A surface that sets greasy side chains among acidic ones poses a chemical problem: a binder must cover the hydrocarbon without stranding charges or exposed backbone groups away from water. The target here, an ORFan protein from Mycobacterium terramassiliense, presents such a surface across a helix, strands and loops.

Target sequence, possibly one domain of the protein: MVSADRQLAQARLYPALSVRQETQAGTVVAPDHWVVVINNSGDPTAAFPPGTISRAAPLTPLKDLARRVRGFIVVDARSTFGAVLDVADELAAEEPDPEPTVIVVVDSGRVAGVSTPAELKNQLFRIRYASRGVALPGPITLPKIVRYCQYHETDELCGWTQHFAKRPPQMPPCSNPRQLSDHLFVW

Starting minibinder, 87 residues: SRSFLFGPEDSARRQLERMAARYRAEGLSPGQRARRFARFLAKYRKISRRISADRVRDALEDFRDVLRASGVSDEDIERFARAVMRA

Predicted starting complex, target first:
């Protein structure tokens, strides 16, 4: 399929900020960005969802927060949707995945953004239908908003990913099957 | 700190354990599991310019106990580690 041969350089990505591992949490001012921690060799070593850093003690170096992040892979932006999804699907345990693999996209040595397998599949799905001229079933609720639950207790982040048509006026209960305690989804 | 294939050490080990459990549940023999894992690492190296030979070797060392429990010999682990490094 021609759309599966599209490169991640052409994908829509969640915004991300690269920061050095020694950076203190309180100095990071990007509440709507993923935060990708870079070691002294320039390698990503952690990826924090939006809002995670703002809840840490301000003087804590980001390298000390690494236990709070879920796993990720690092991919080159020249890689195709198909090749990246082939790798990511091998890592997937189940659907829905309670801890989906984060995809850190690097372009020319710099972090270009962050995605997930579900987001890449959603983009690929829309491309395939558009290129075939197939009428989609029913009204299309677009754009979908992919949000990562920012609830946490002590130093454990919920991290559950849910899809919304738009920001709800009232947050639903979080659907995380591994939740420590019942909570509402935190935007 | 050590280089880990899939992020922080605890997360990477969990991902490897889930992959091994899935391969076992699919009915793959120990040799098939080892080849499947080697193929996965080769694919990942192609899409990530940042995975070094050291990171691959560290991942295999962390996964060693899982591979042994799956019936993969130390000789086979080293053989396919060399194959992945050449890919």
């Amino acid at each position: 399929m021609v759309s599966a041969d599209r490169q991640l350089a052409q994908a829509r990505l969640y915004p991300a900020l690269s920061v050095r591992q020694e950076t203190q949490a309180g100095t990071v001012v990007a509440p709507d960005h993923w935060v990708v921690v870079i070691n002294n060799s320039g390698d990503p070593t952690a990826a924090f969802p939006p809002g995670t850093i703002s809840r840490a003690a301000p003087l804590t170096p980001l390298k000390d927060l690494a236990r709070r992040v879920r796993g990720f892979i690092v991919v080159d932006a020249r890689s195709t949707f198909g090749a990246v999804l082939d790798v990511a699907d091998e890592l997937a345990a189940e659907e829905p995945d309670p801890e989906p693999t984060v995809i850190v996209v690097v372009d020319s040595g710099r972090v270009a953004g962050v995605s997930t397998p579900a987001e890449l599949k959603n983009q690929l799905f829309r491309i395939r239908y558009a290129s075939r001229g197939v009428a989609l079933p029913g009204p299309i609720t677009l754009p979908k908003i992919v949000r990562y639950c920012q609830y946490h207790e002590t130093d454990e982040l919920c991290g559950w990913t849910q899809h919304f048509a738009k920001r709800p006026p009232q947050m639903p209960p979080c659907s995380n099957p591994r939740q420590l305690s019942d909570h509402l989804f935190v935007w | 700190s050590r280089s880990f294939l899939f992020g922080p050490e605890d997360s990477a080990r969990r991902q490897l354990e889930r992959m091994a459990a899935r391969y076992r549940a699919e009915g793959l023999s120990p040799g098939q599991r080892a080849r499947r894992f080697a193929r996965f690492l080769a694919k990942y190296r192609k899409i990530s310019r940042r995975i070094s030979a050291d990171r691959v070797r560290d991942a295999l060392e962390d996964f060693r106990d899982v591979l042994r429990a799956s019936g993969v010999s130390d000789e086979d682990i080293e053989r396919f580690a060399r194959a992945v490094m050449r890919a």

All structures and binding outcomes here are computed predictions, and none has been measured. Each design is compared with the parent sequence, the best so far, and its replacements are carried forward only if it improves on that parent. Replacements are always in the binder.

The first design changes R to S at position 18, K to R at 43 and I to D at 47. It is far less likely to bind, by the model, and finds no reliable placement. In the parent, R18 rests on target A93, K43 pairs with target D86, and I47 nestles among target V75, S79, A83, V84 and V87. A carboxylate in that largely nonpolar pocket is the likeliest problem, though it is not tested alone.

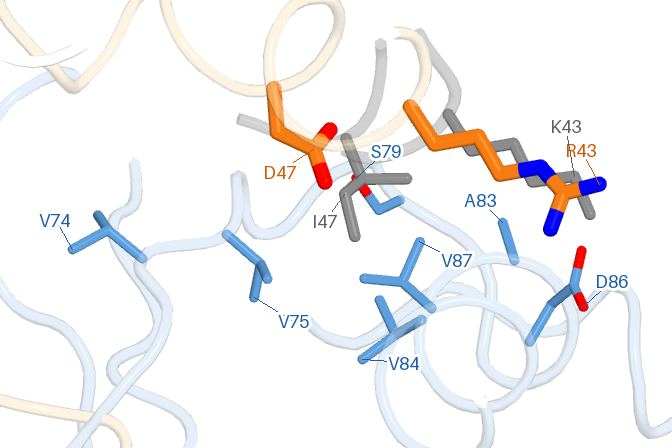
I47D and K43R overlaid on the parent pose near target V75, A83, D86 and V87, with old side chains gray, new ones orange and target residues blue. Throughout, dashed lines are the polar contacts of just the one model drawn; some don't hold up in repeat predictions, and the text doesn't count them.

Changing Y to L at position 44 and I to R at 47 is predicted to weaken binding greatly, leaving the complex ill defined. The parent's Y44 lies against target I73 and V87 and hydrogen-bonds to the target's V74 backbone. Leucine lacks that hydroxyl, while arginine brings charge to the pocket beside it.

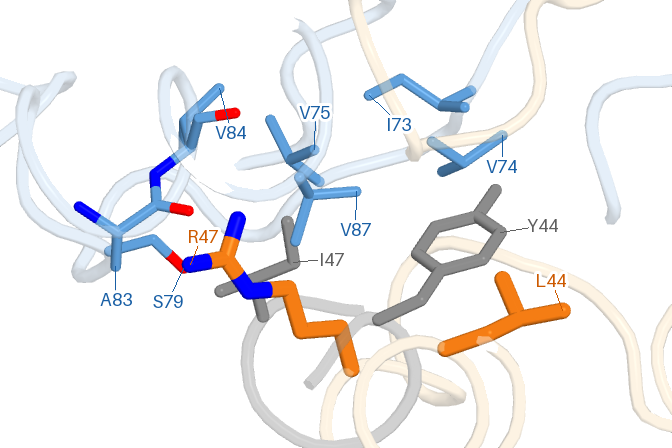
I47R and Y44L overlaid on the parent pose near target I73, V74, V84 and V87.

With Y to I at position 23 and F to Y at 40, the design is strongly disfavored by the calculation, which cannot place it with confidence. Isoleucine cannot make Y23's hydrogen bond to target E90. F40 covers target V87, E90 and L91, where an added hydroxyl may fit poorly. Either replacement could be responsible.

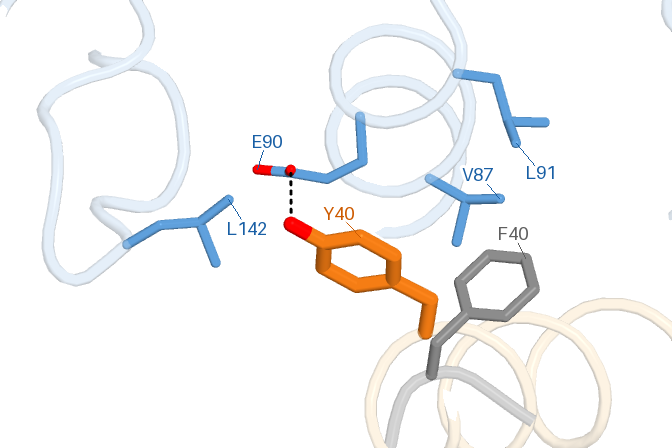
F40Y beside target V87, E90 and L91.

Replacing E with R at position 61 leaves predicted binding about the same. Neither side chain, on the binder's third helix, holds a lasting contact with the target. Elsewhere, binder F4 and R22 gain contacts while R18 and R22 lose others.

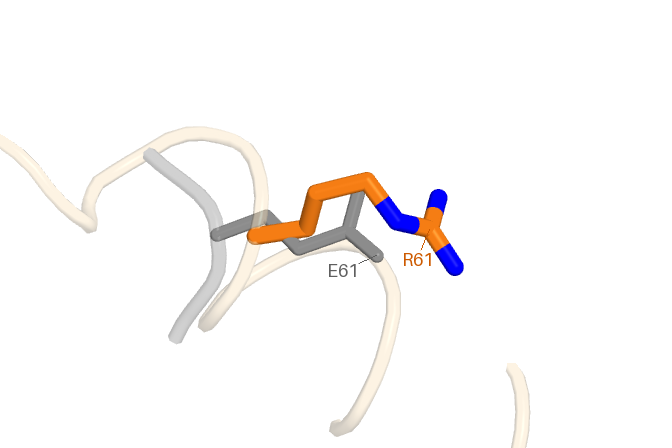
E61R, with the old binder overlaid on the new pose and no target residue nearby.

The next design, P to A at position 8 with Y to W at 44, is expected to be a weaker binder. P8 lay against target A66, V69 and F72, whereas alanine only grazes F72. Tryptophan just brushes target V87 and loses the hydrogen bond to the V74 backbone. The binder shifts, perhaps because the larger ring cannot sit as tyrosine does.

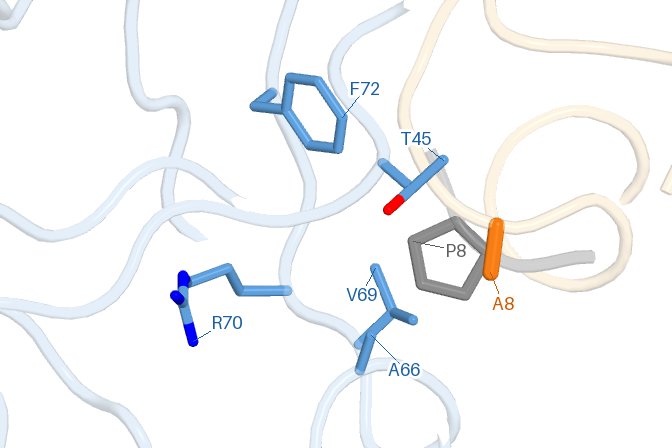
P8A near target A66, V69 and F72.

Combining F to L at position 40, I to R at 47 and R to H at 50 makes binding much less likely, by the model, and no dependable pose emerges. Besides shrinking one hydrophobic side chain and charging another, this removes R50, which forms a salt bridge with target D43 and hydrogen-bonds to the target backbone at G42 and G109. Shorter, mostly neutral histidine is unlikely to substitute.

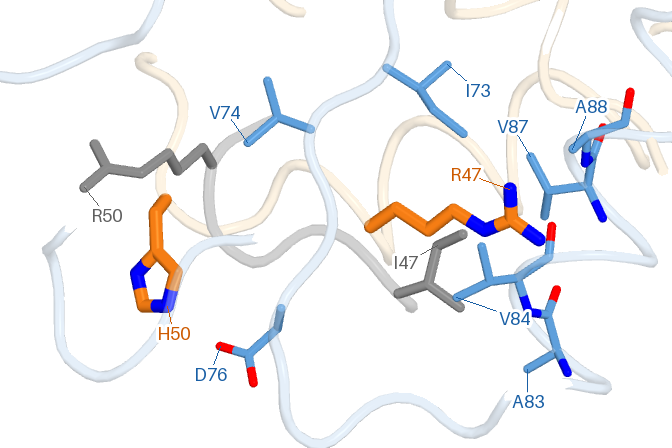
I47R and R50H overlaid on the parent pose near target V74, D76, V84 and V87.

The calculation is essentially indifferent to D to E at position 62. This third-helix residue keeps its charge and has no steady partner on the target in either form.

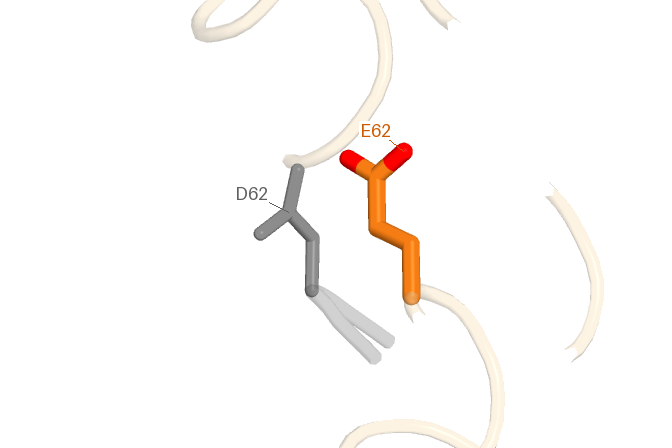
D62E, with no target residue close enough to show.

A to V at position 34 is predicted to strengthen binding, and this design becomes the parent sequence. Neither residue engages the target, and binder R22 even loses a hydrogen bond to the target's A92 backbone. The contacts do not explain the gain, though valine might firm up the binder's second helix against its neighbors.

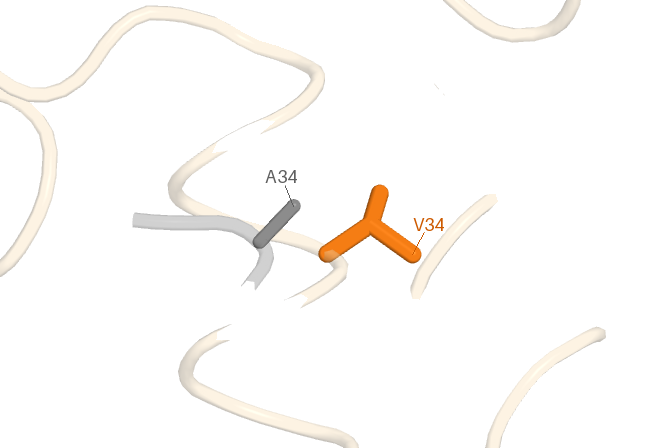
A34V, with no target residue nearby.

A design with F to M at position 6 and I to K at 47 is expected to be a far weaker binder, with no trustworthy pose. The parent's F6 pairs its backbone with target F72 and leans on target L91. Methionine gives up the ring, and lysine again puts charge into the pocket that held I47, a plausible cause of the loss.

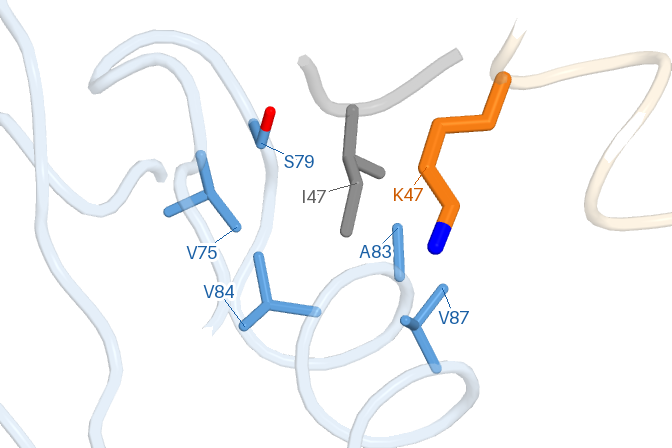
I47K overlaid on the parent pose among target V75, S79, A83, V84 and V87.

Changing F to Q at position 6, S to D at 11 and Y to M at 44 is heavily disfavored by the calculation. The binder moves, and hydrogen bonds to the target backbone disappear at all three positions: F6 to F72, S11 to V69 and Y44 to V74. Glutamine still touches target F72 and methionine target V87, but such packing apparently cannot compensate.

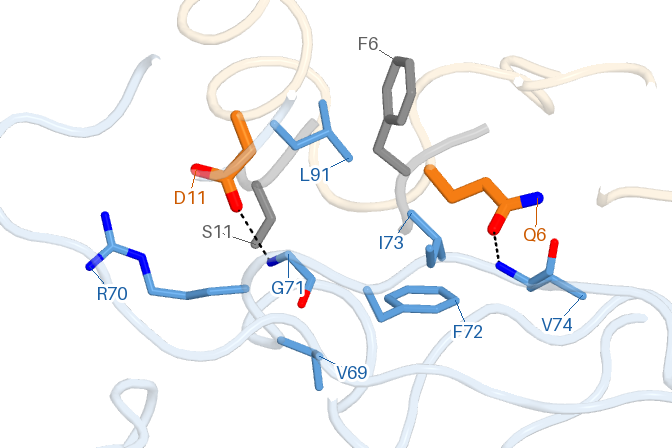
F6Q and S11D near target V69, R70, F72 and L91.

L to M at position 5 with M to L at 19 has no clear effect on predicted binding, so the parent stays. Position 5 skims target F72 and I73 either way. L19 keeps the contact with target L91 and adds E90, consistent with one hydrophobic side chain standing in for another.

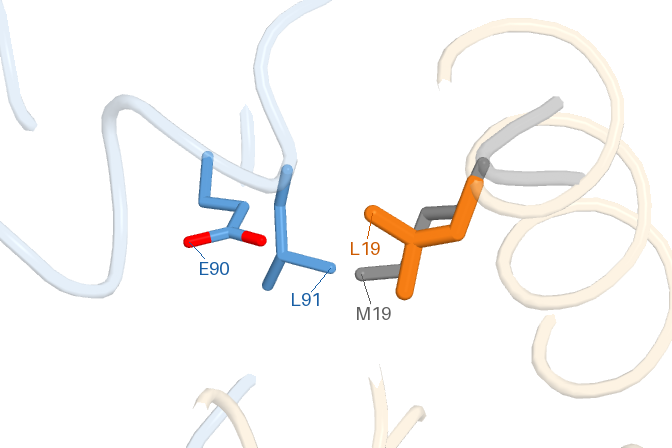
M19L beside target E90 and L91.

Together, E to R at position 61 and D to E at 62 are favored by the calculation, and both enter the parent sequence. Each was neutral alone, before V34 was present, and neither makes a steady target contact now. A less negative binder might suit this acidic site, but that does not explain why R61 alone made no difference.

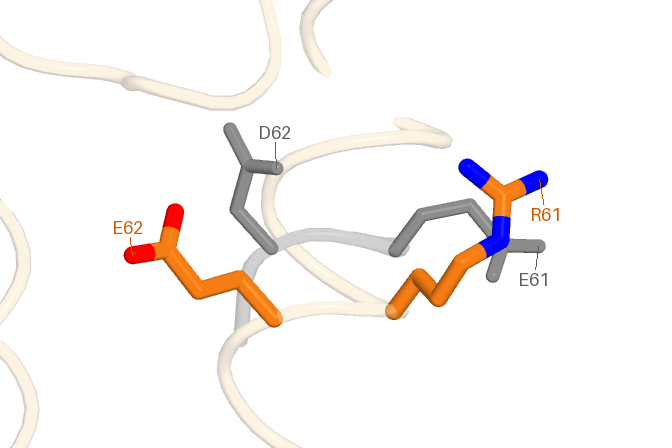
E61R and D62E, with no target residue in range.

With F to Y at position 6, the binder is about as likely to bind, by the model, and F6 is retained. In this parent, F6 contacts target F72 and V74 and hydrogen-bonds to the F72 backbone. Tyrosine only brushes target G71 and F72, so the contacts suggest a cost that the outcome does not show.

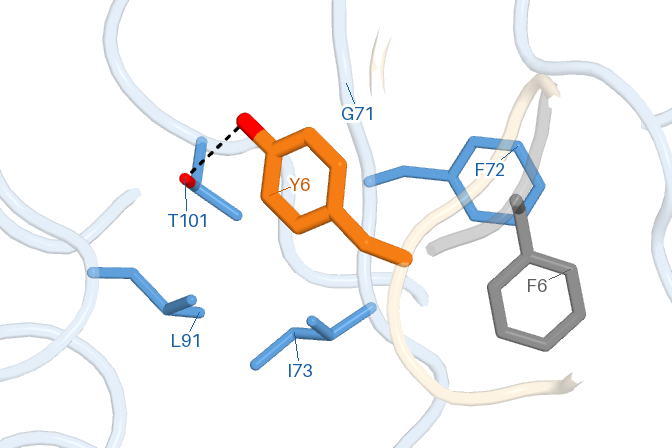
F6Y near target G71, F72 and I73, with the old binder overlaid on the new pose.

Three replacements, P to S at position 8, S to A at 11 and A to S at 12, give what is expected to be a stronger binder, and all are carried forward. P8 rested on target R67 and V69; S8 instead forms a backbone hydrogen bond with target T45, possibly using the amide hydrogen that proline lacks. A11 gives up a hydrogen bond to the target's G71 backbone, and S12 has no steady contact. Binder S3, F6 and R14 gain contacts with target D43, I73 and V69, respectively. The credit belongs to the set.

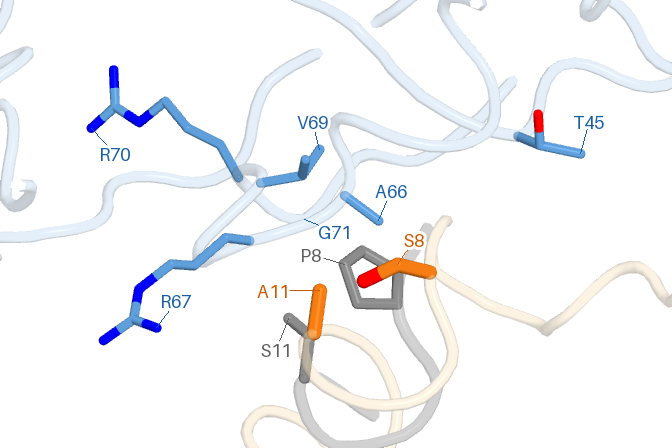
P8S and S11A near target T45, R67, V69 and G71.

R to Y at position 22 with S to Y at 48 is predicted to weaken binding. R22 hydrogen-bonded to the target backbone at D89 and E90, and S48 did so at V74. The tyrosines trade those bonds for packing, Y22 on target A93 and Y48 on target V74 and V106, which seems a poor exchange.

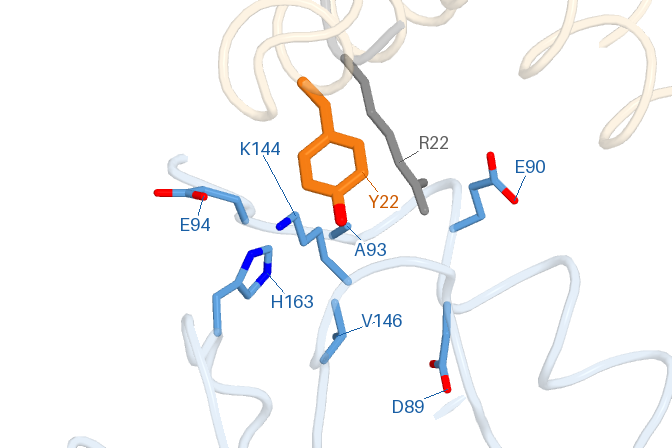
R22Y near target D89, E90 and A93.

The calculation disfavors a design with G to L at position 7, A to N at 11 and Q to V at 15. L7 settles against target T45 and F72, but neighboring binder F6 loses its backbone bond to F72, perhaps because the loop needs glycine's flexibility. N11 makes only glancing contacts, and V15 loses glutamine's hydrogen bond to the target's L91 backbone.

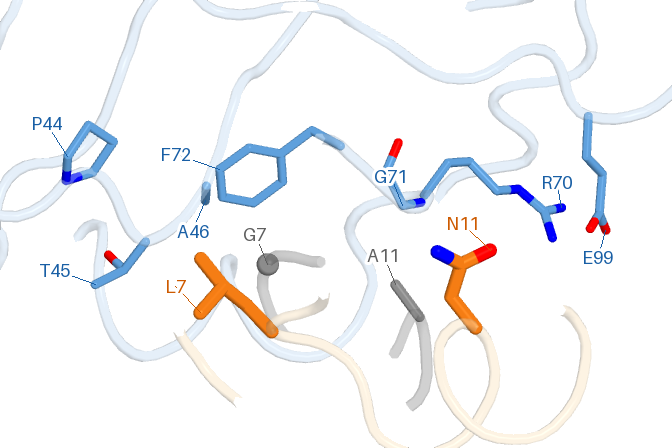
G7L and A11N near target T45, G71, F72 and E99.

L to K at position 5 with F to S at 40 yields a design far less likely to bind, by the model. K5 loses leucine's light touch on target F72. S40 hydrogen-bonds to target E90 but no longer covers V87 and L91, and the binder shifts, breaking the salt bridge from its R14 to target E99. Losing the ring probably matters most.

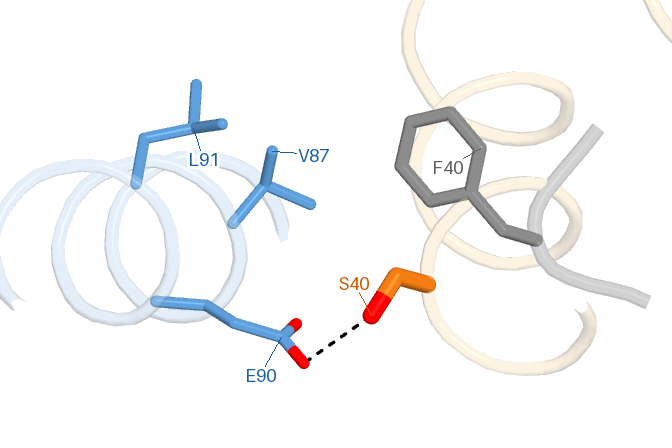
F40S beside target V87, E90 and L91.

L to N at position 5 is expected to give a weaker binder. Asparagine grazes target F72 much as leucine did, and also P44, yet binder S3, R14 and R50 each lose a contact. Hydrophobic character here may help position the loop.

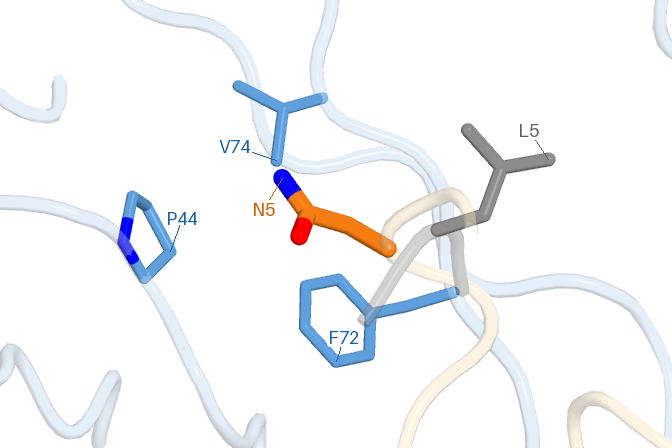
L5N near target P44, F72 and V74.

The best design overall carries S8, A11, S12, V34, R61 and E62. It is predicted to bind much more strongly than the start, with a confidently modelled interface.

Final sequence: SRSFLFGSEDASRRQLERMAARYRAEGLSPGQRVRRFARFLAKYRKISRRISADRVRDALREFRDVLRASGVSDEDIERFARAVMRA

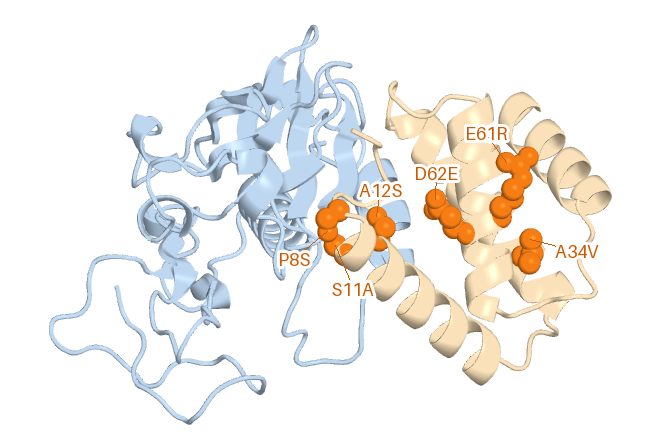
The final complex, with the target pale blue, the binder pale orange and side chains that differ from the start as orange spheres.

The predictions favor a hydrophobic center on the binder: I47 in the pocket around target V75, A83, V84 and V87, F40 over target V87 and L91, and Y44 supplying both a ring and a hydrogen bond to the target's V74 backbone. Around it, they favor keeping basic side chains facing acids, with binder R14 and R18 at target E99, R36 at E90, K43 at D86 and R50 at D43. Binder F6, S8, Q15, R22 and S48 hydrogen-bond to the target backbone, and Y23 to the target's E90. Position 6 tolerates either F or Y, and positions 5 and 19 either L or M.

The calculations argue against charge at binder position 47, replacing F40 or Y44, polar residues at 5, and trading hydrogen bonds for bulk, although most of this evidence comes from combined replacements. The predicted gains come from leaving the center intact while adjusting the binder's N-terminal region and residues away from the interface.